The target is a NEAT domain-containing protein from Virgibacillus.

Target sequence: MTIINVDEGTYAIKIQAMKKNEDEPSAMASFLSESAIIENQAGSLSLIITLLDAKTITGFQVKNQAGEEINAFDKRLNEEANTRDEVFKIDELTTSLGSRVQYEAVYQGQKIQGDEELRLIFVEESLEKVN

Starting binder: NEEEEEREERRLERELRRVAKQMRALRREYEAYRAQSGGSPEERRRYYKRYKAKHSRLLKRHVELFVELMALRLKRGENSF

All structures and binding effects here are computed, so however plausible, they remain unmeasured predictions.

## R27Y/F66V/F81Y

Would we regret ordering R27Y/F66V/F81Y? Probably; predicted binding gets worse than for the starting design, our first reference. In that design, binder Arg27 only grazes the target, Phe66 rests on target Phe31, Thr56 and Tyr103, and Phe81 lies against target Ala27, Met28, Val101, Tyr103 and Glu116. The candidate has no reliable pose. Disturbing both aromatic contacts may be costly, but we cannot separate the mutations.

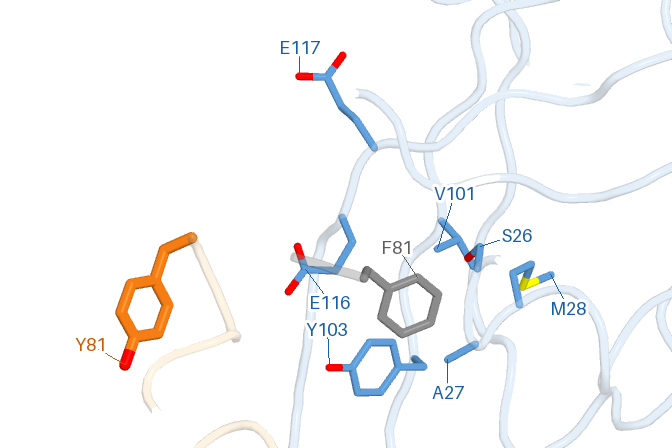
F81Y, laid onto the earlier pose near target Met28, Val101 and Tyr103, with the old side chain gray, the new orange and target residues blue. Here and below, any dashes link polar atoms that lie close in one sampled model; the text counts only contacts that most of the models share.

## R24E/E64K/S80D

Should R24E/E64K/S80D bind worse than the reference? No, it is predicted to bind better, and it becomes the reference. Binder position 24, in the first helix, trades a salt bridge with target Glu34 for a hydrogen bond to Ser33, despite the like charge nearby. Lys64, in the second helix, newly reaches target Tyr107, and Asp80, in the tail, settles against target Lys19. Binder Arg34 also pairs with target Glu80. Together these gains may outweigh the lost bridge.

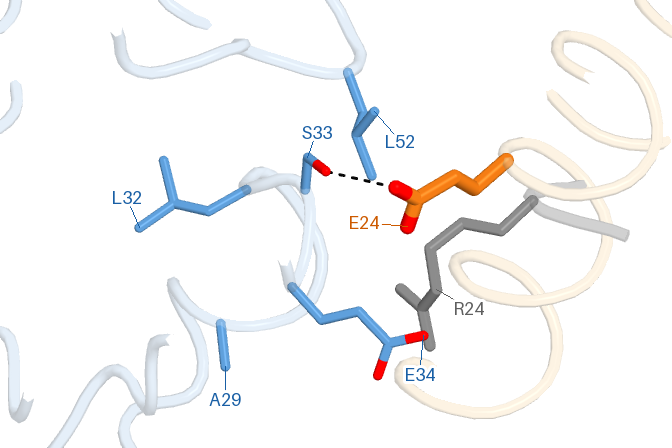
R24E beside target Ser33, Glu34 and Leu52.

## L16F

True or false: L16F favors binding. False; it is predicted to disfavor it. Binder Leu16 sits against target Ser30, and with phenylalanine there the complex cannot be placed with confidence. A rigid ring may be too bulky so close to the target's helix.

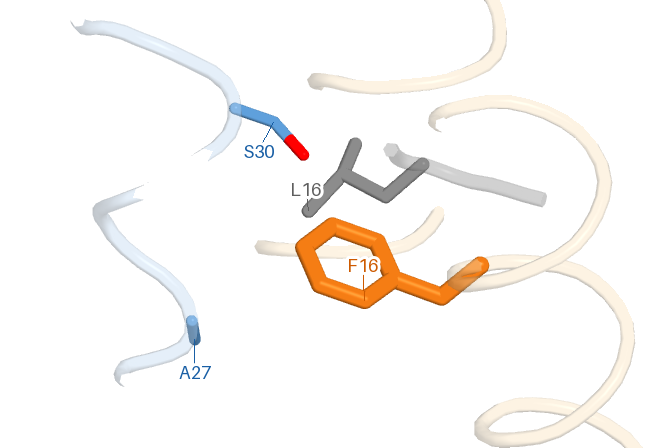
L16F near target Ala27 and Ser30.

## Y51E

Is Y51E an order we would regret? No, predicted binding improves, so we carry it forward. Binder Tyr51 only brushes target Glu80 and Ala81, and glutamate makes no lasting contact. Elsewhere, binder Arg27 gains target Thr50 and Phe66 gains target Ala27, while binder Arg34 loses its salt bridge. The contacts at position 51 do not explain the improvement.

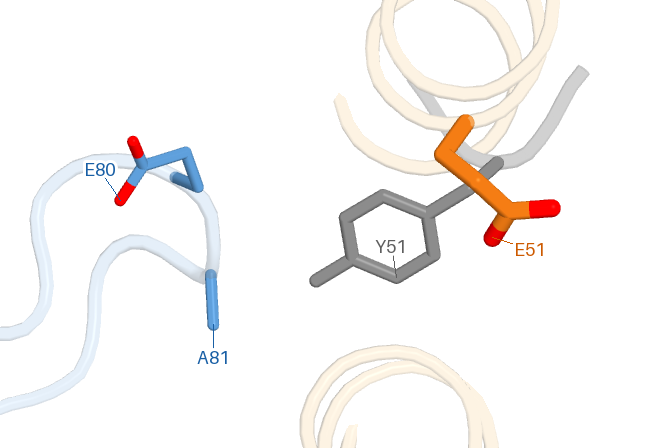
Y51E near target Glu80 and Ala81.

## F81Y

Should we expect F81Y by itself to weaken binding? Yes, it is predicted to be worse than the reference. Binder Phe81 touches target Glu116, and its backbone hydrogen-bonds to target Ser26 and Ala27. Tyrosine holds none of these contacts. Its added hydroxyl may fit poorly in this partly hydrophobic site, dislodging the tail.

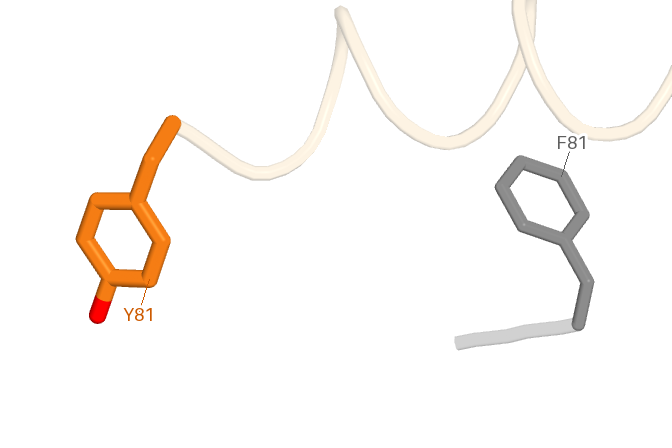
F81Y, with the old binder laid onto the new pose and no target residue close enough to draw.

## H62Y/V63I/F66Y

True or false: H62Y/V63I/F66Y helps binding. False; the prediction is weaker binding, in a different pose. Binder His62 hydrogen-bonds to both the side chain and backbone of target Ser30, which Tyr62 hardly reaches. Ile63 picks up target Phe31 and Asp53, while Tyr66 keeps Phe31 but leaves Met28 and Tyr103. Losing the histidine's bonds could matter, as could making the ring at 66 more polar.

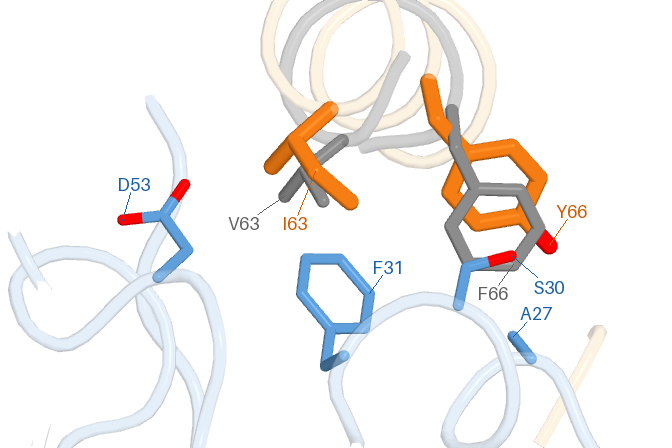
F66Y and V63I near target Ser30, Phe31 and Asp53, with the old binder laid onto the new pose.

## E51F/F81I

Would E51F/F81I be a regrettable order? No, it improves predicted binding and is our new reference. Binder Phe51 only skims target Glu80 and Ala81. Ile81 keeps the tail's backbone bonds, adds one to target Glu116, and nestles against Met28 and Tyr103. Binder Arg34 regains its salt bridge too. A branched hydrophobic side chain plausibly suits the tail's site, though neither mutation is tested alone.

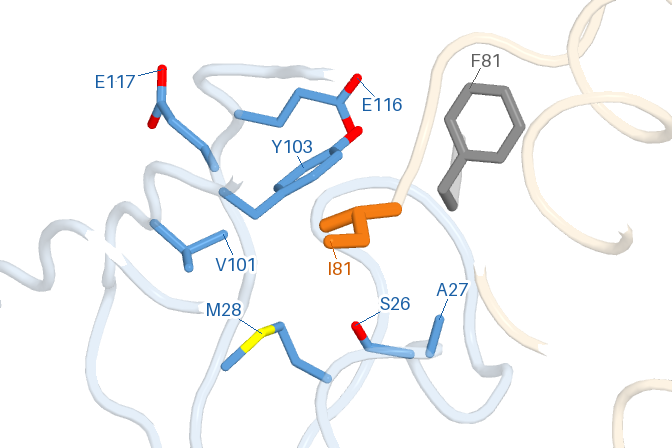
F81I among target Met28, Val101, Tyr103 and Glu116.

## V67H

As we choose what to keep, should V67H bind worse than the reference? Yes, according to the prediction. Binder Val67 fits among target Ala105, Tyr107, Gln110 and Ile112. Histidine exchanges Ala105 for Val106 and hydrogen-bonds to the Gln110 backbone. That bond may not repay the cost of putting a larger, polar ring on a mostly hydrophobic patch.

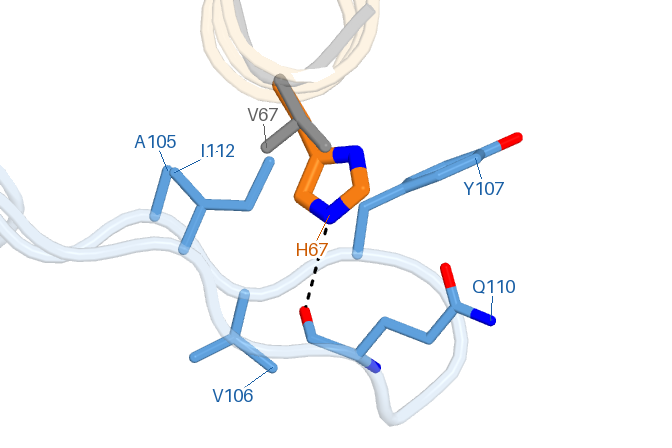
V67H beside target Ala105, Tyr107, Gln110 and Ile112.

## E24Y/R34E/V67I

True or false: E24Y/R34E/V67I strengthens binding. False; predicted binding is far worse. Binder Tyr24 bonds to the target's Ala29 backbone in place of Ser33. Reversing the charge at binder position 34 removes the salt bridge to target Glu80, and Ile67 loses target Gln110 and Ile112. An earlier candidate improves despite losing that bridge, so its loss alone is an unlikely explanation.

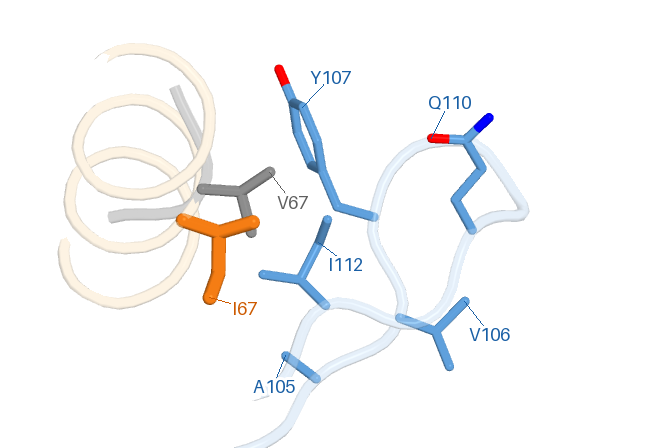
V67I near target Ala105, Tyr107 and Ile112.

## V63I

Would we be sorry to order V63I on its own? Not really; predicted binding is about the same, and the reference stays. Binder Val63 lies just at the reach of several target residues, and isoleucine extends to touch Thr56. There seems to be room for the extra carbon, but little reward.

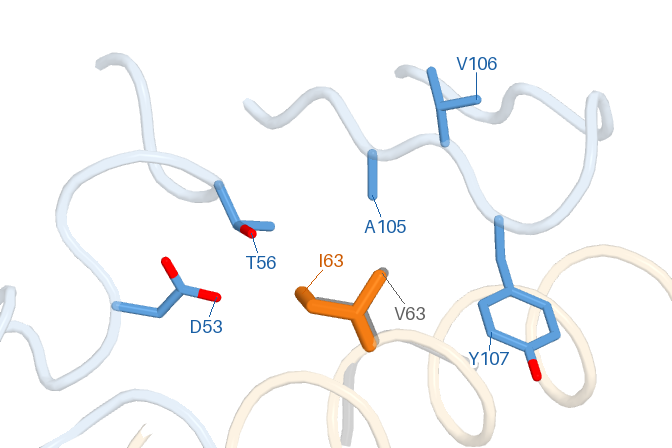
V63I near target Asp53, Thr56 and Ala105.

## Y48D/F66M

Is Y48D/F66M likely to bind worse than the reference? Yes, far worse in the prediction, with no dependable pose. Binder Tyr48 normally leans on target Glu80, where aspartate could be repelled. Phe66 covers target Phe31, Thr56, Tyr103 and Ile112, and flexible methionine may be a poor substitute for its flat ring. Either mutation could be responsible.

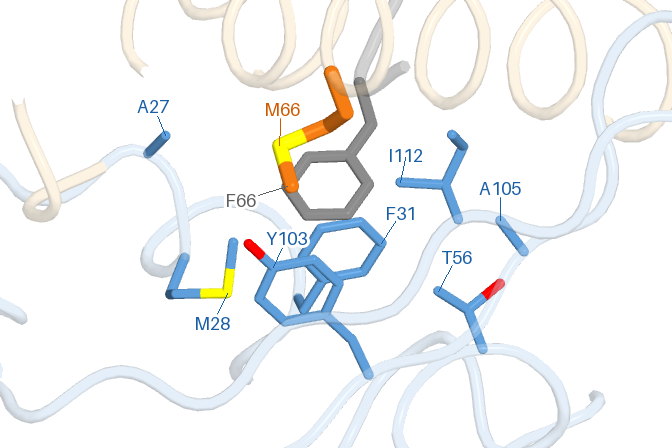
F66M among target Phe31, Thr56, Tyr103 and Ile112.

## F51R/V67L/D80H

True or false: F51R/V67L/D80H favors binding. False; it is predicted to disfavor it greatly. Binder Arg51 finds no stable partner, Leu67 loses target Gln110, and His80 leaves target Lys19, where an acid is the more natural neighbor. The binder's salt bridge and hydrogen bond to target Glu80 also vanish. The damage may be spread over several sites.

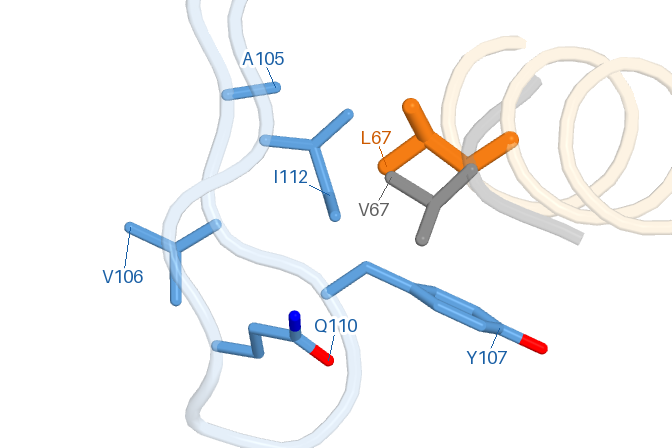
V67L near target Ala105, Tyr107, Gln110 and Ile112.

## L16K/R27H

Would we regret L16K/R27H? Not really; computed binding hardly changes, and we keep the reference. Binder Lys16 replaces leucine's simple contact with hydrogen bonds to target Ser30 and the Ala27 backbone, so a flexible chain seems to fit here. His27 keeps target Ala81 but loses Thr83. Gains and losses may cancel.

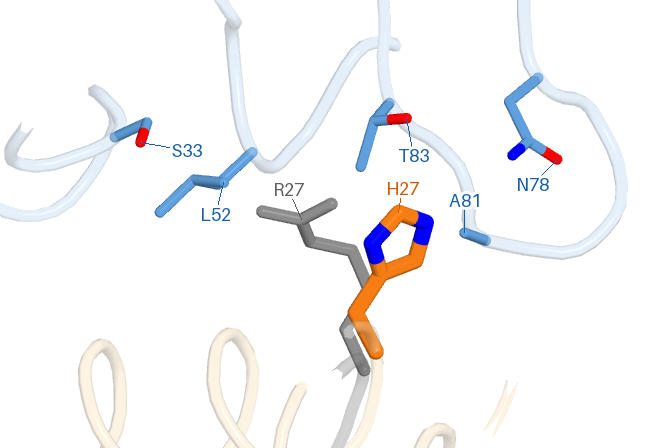
R27H near target Ala81 and Thr83.

## R73E

Should R73E bind worse than the reference? Yes, the prediction says so. Binder Arg73 sits near target Lys19, so reversing its charge looks attractive, yet glutamate forms no persistent contact. Meanwhile binder Ile81 loses its backbone bonds to target Ala27 and Glu116. The mutation may unsettle the tail, costing more than any relief from repulsion.

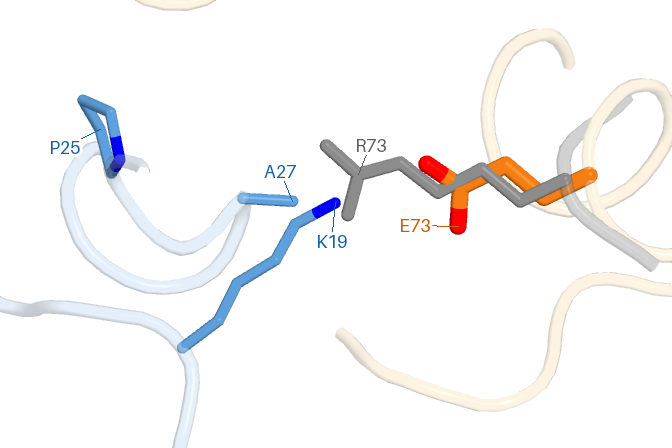
R73E near target Lys19, Pro25 and Ala27.

## A20E/E24N/K60I

True or false: A20E/E24N/K60I improves binding. False; the modelled binding is much weaker. Binder Glu20 touches target Ser30 as alanine does, Asn24 gives up the hydrogen bond to target Ser33, and Ile60 loses lysine's faint contact with target Tyr107. Binder Arg34 loses its bridge as well. Crowding at position 20 and the missing Ser33 bond are both possible causes.

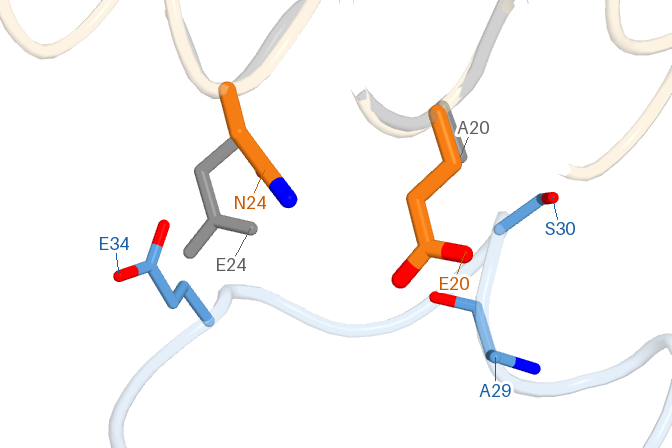
E24N and A20E near target Ala29, Ser30 and Glu34, with the old binder laid onto the new pose.

## H55N

Is H55N a purchase we would regret? No, predicted binding improves, and it becomes the reference. Binder Asn55 keeps histidine's hydrogen bond to the backbone of target Ala81 with less bulk. Binder Phe51 now rests on that alanine, and Met23 reaches target Leu52. The smaller donor may let the helices sit more snugly.

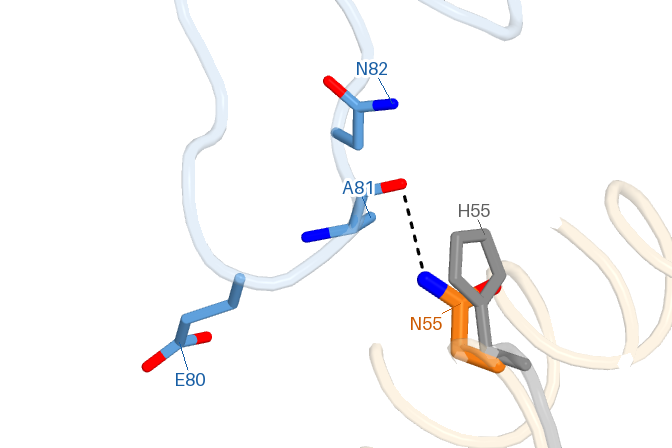
H55N beside target Glu80, Ala81 and Asn82.

## A20V/F66V/V67A

Should we expect weaker binding from A20V/F66V/V67A? Yes, it is predicted to be far worse, and no trustworthy pose emerges. Shrinking binder Phe66 and Val67 presumably leaves the target's hydrophobic surface around Phe31, Tyr103, Tyr107 and Ile112 poorly covered. Binder Val20 may also crowd target Ser30.

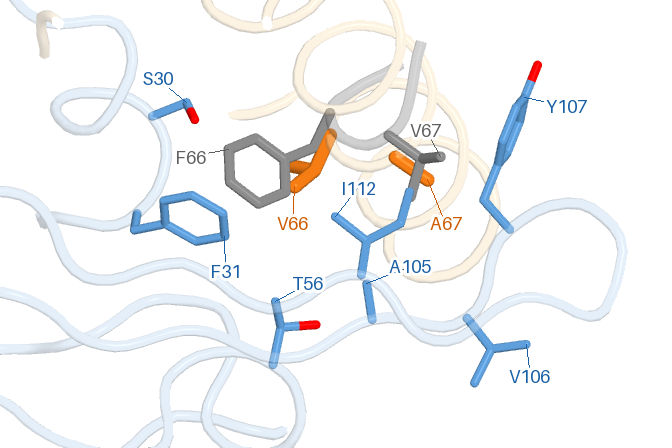
V67A and F66V near target Phe31, Thr56, Tyr107 and Ile112.

## M70V

True or false: M70V favors binding. False; predicted binding is essentially unaffected, so methionine stays. Both side chains at binder position 70 touch target Ile112, and neighboring contacts shift with no net benefit. A modest hydrophobic group appears to be enough.

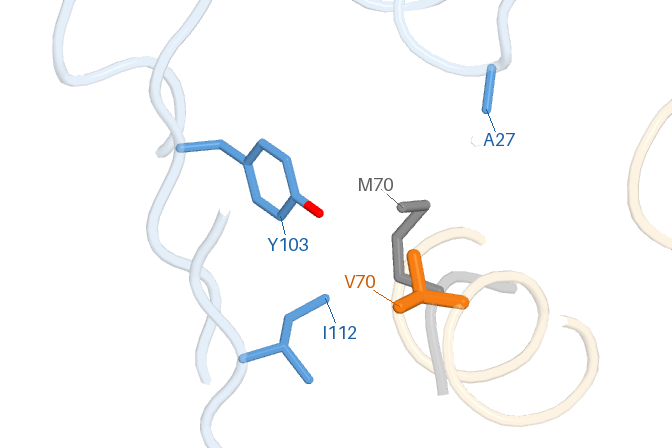
M70V near target Tyr103 and Ile112.

## R17Y/A20G/K21R

Would we regret ordering R17Y/A20G/K21R? No, it is predicted to bind better, and we adopt it. Binder Arg17 scarcely meets the target, whereas Tyr17 lies on target Ala29 and hydrogen-bonds to Glu34. Arg21, replacing an unengaged lysine, forms a salt bridge with target Glu34 and bonds to the Ala29 and Leu32 backbones. Gly20 eases off target Ser30, perhaps making room for this network. Credit belongs to the set.

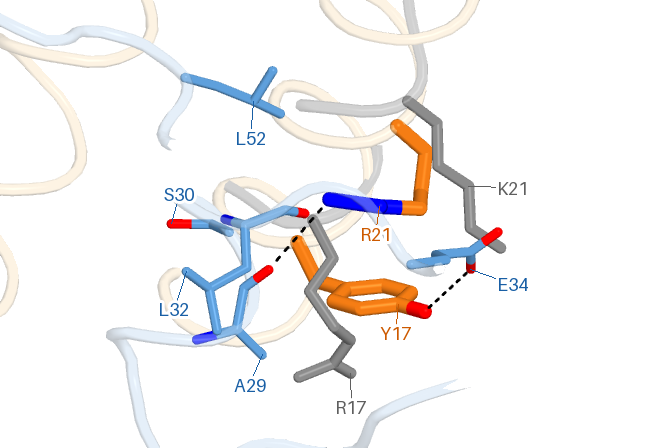
K21R and R17Y beside target Ala29, Leu32 and Glu34.

## The design and its target

That candidate is the best overall, with a confidently modelled interface and predicted binding far better than the start. It carries R17Y/A20G/K21R/R24E/Y51F/H55N/E64K/S80D/F81I.

Final binder: NEEEEEREERRLERELYRVGRQMEALRREYEAYRAQSGGSPEERRRYYKRFKAKNSRLLKRHVKLFVELMALRLKRGENDI

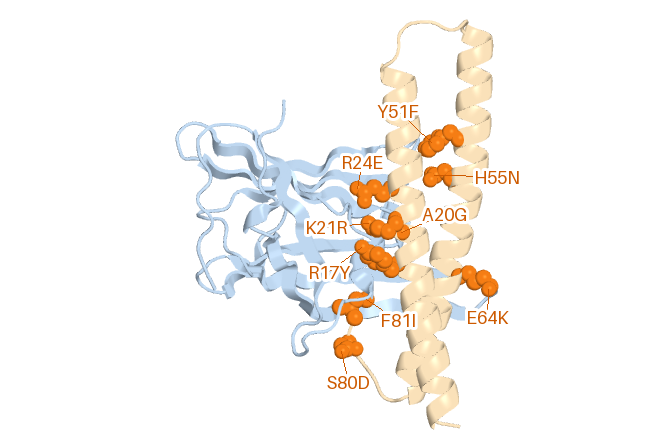
The final complex, with the target pale blue, the binder pale orange and side chains that differ from the start as orange spheres.

What does this target want? The predictions favor a hydrophobic center, with binder Phe66 over target Phe31 and Tyr103 and a compact Val67 against target Tyr107 and Ile112. In the tail they favor Ile81 near target Tyr103, with its backbone bonded to Ser26, and an acidic Asp80 by target Lys19.

Around that center, the favored designs offer hydrogen-bonding partners. Binder Tyr17, Arg21 and Glu24 engage the target from Ala29 to Glu34, with little bulk at position 20. Binder His62 bonds to target Ser30 and Asp53, and the small Asn55 to the backbone of target Ala81, while binder Arg34 and Tyr48 meet target Glu80. Binder positions 63 and 70 tolerate the hydrophobic alternatives tried.

The predictions argue against phenylalanine at binder position 16, histidine at 67, glutamate at 73 and tyrosine at 81. Every candidate that replaces Phe66 also fares worse, although each carries other mutations, so keeping that ring is a well-supported inference rather than an isolated result.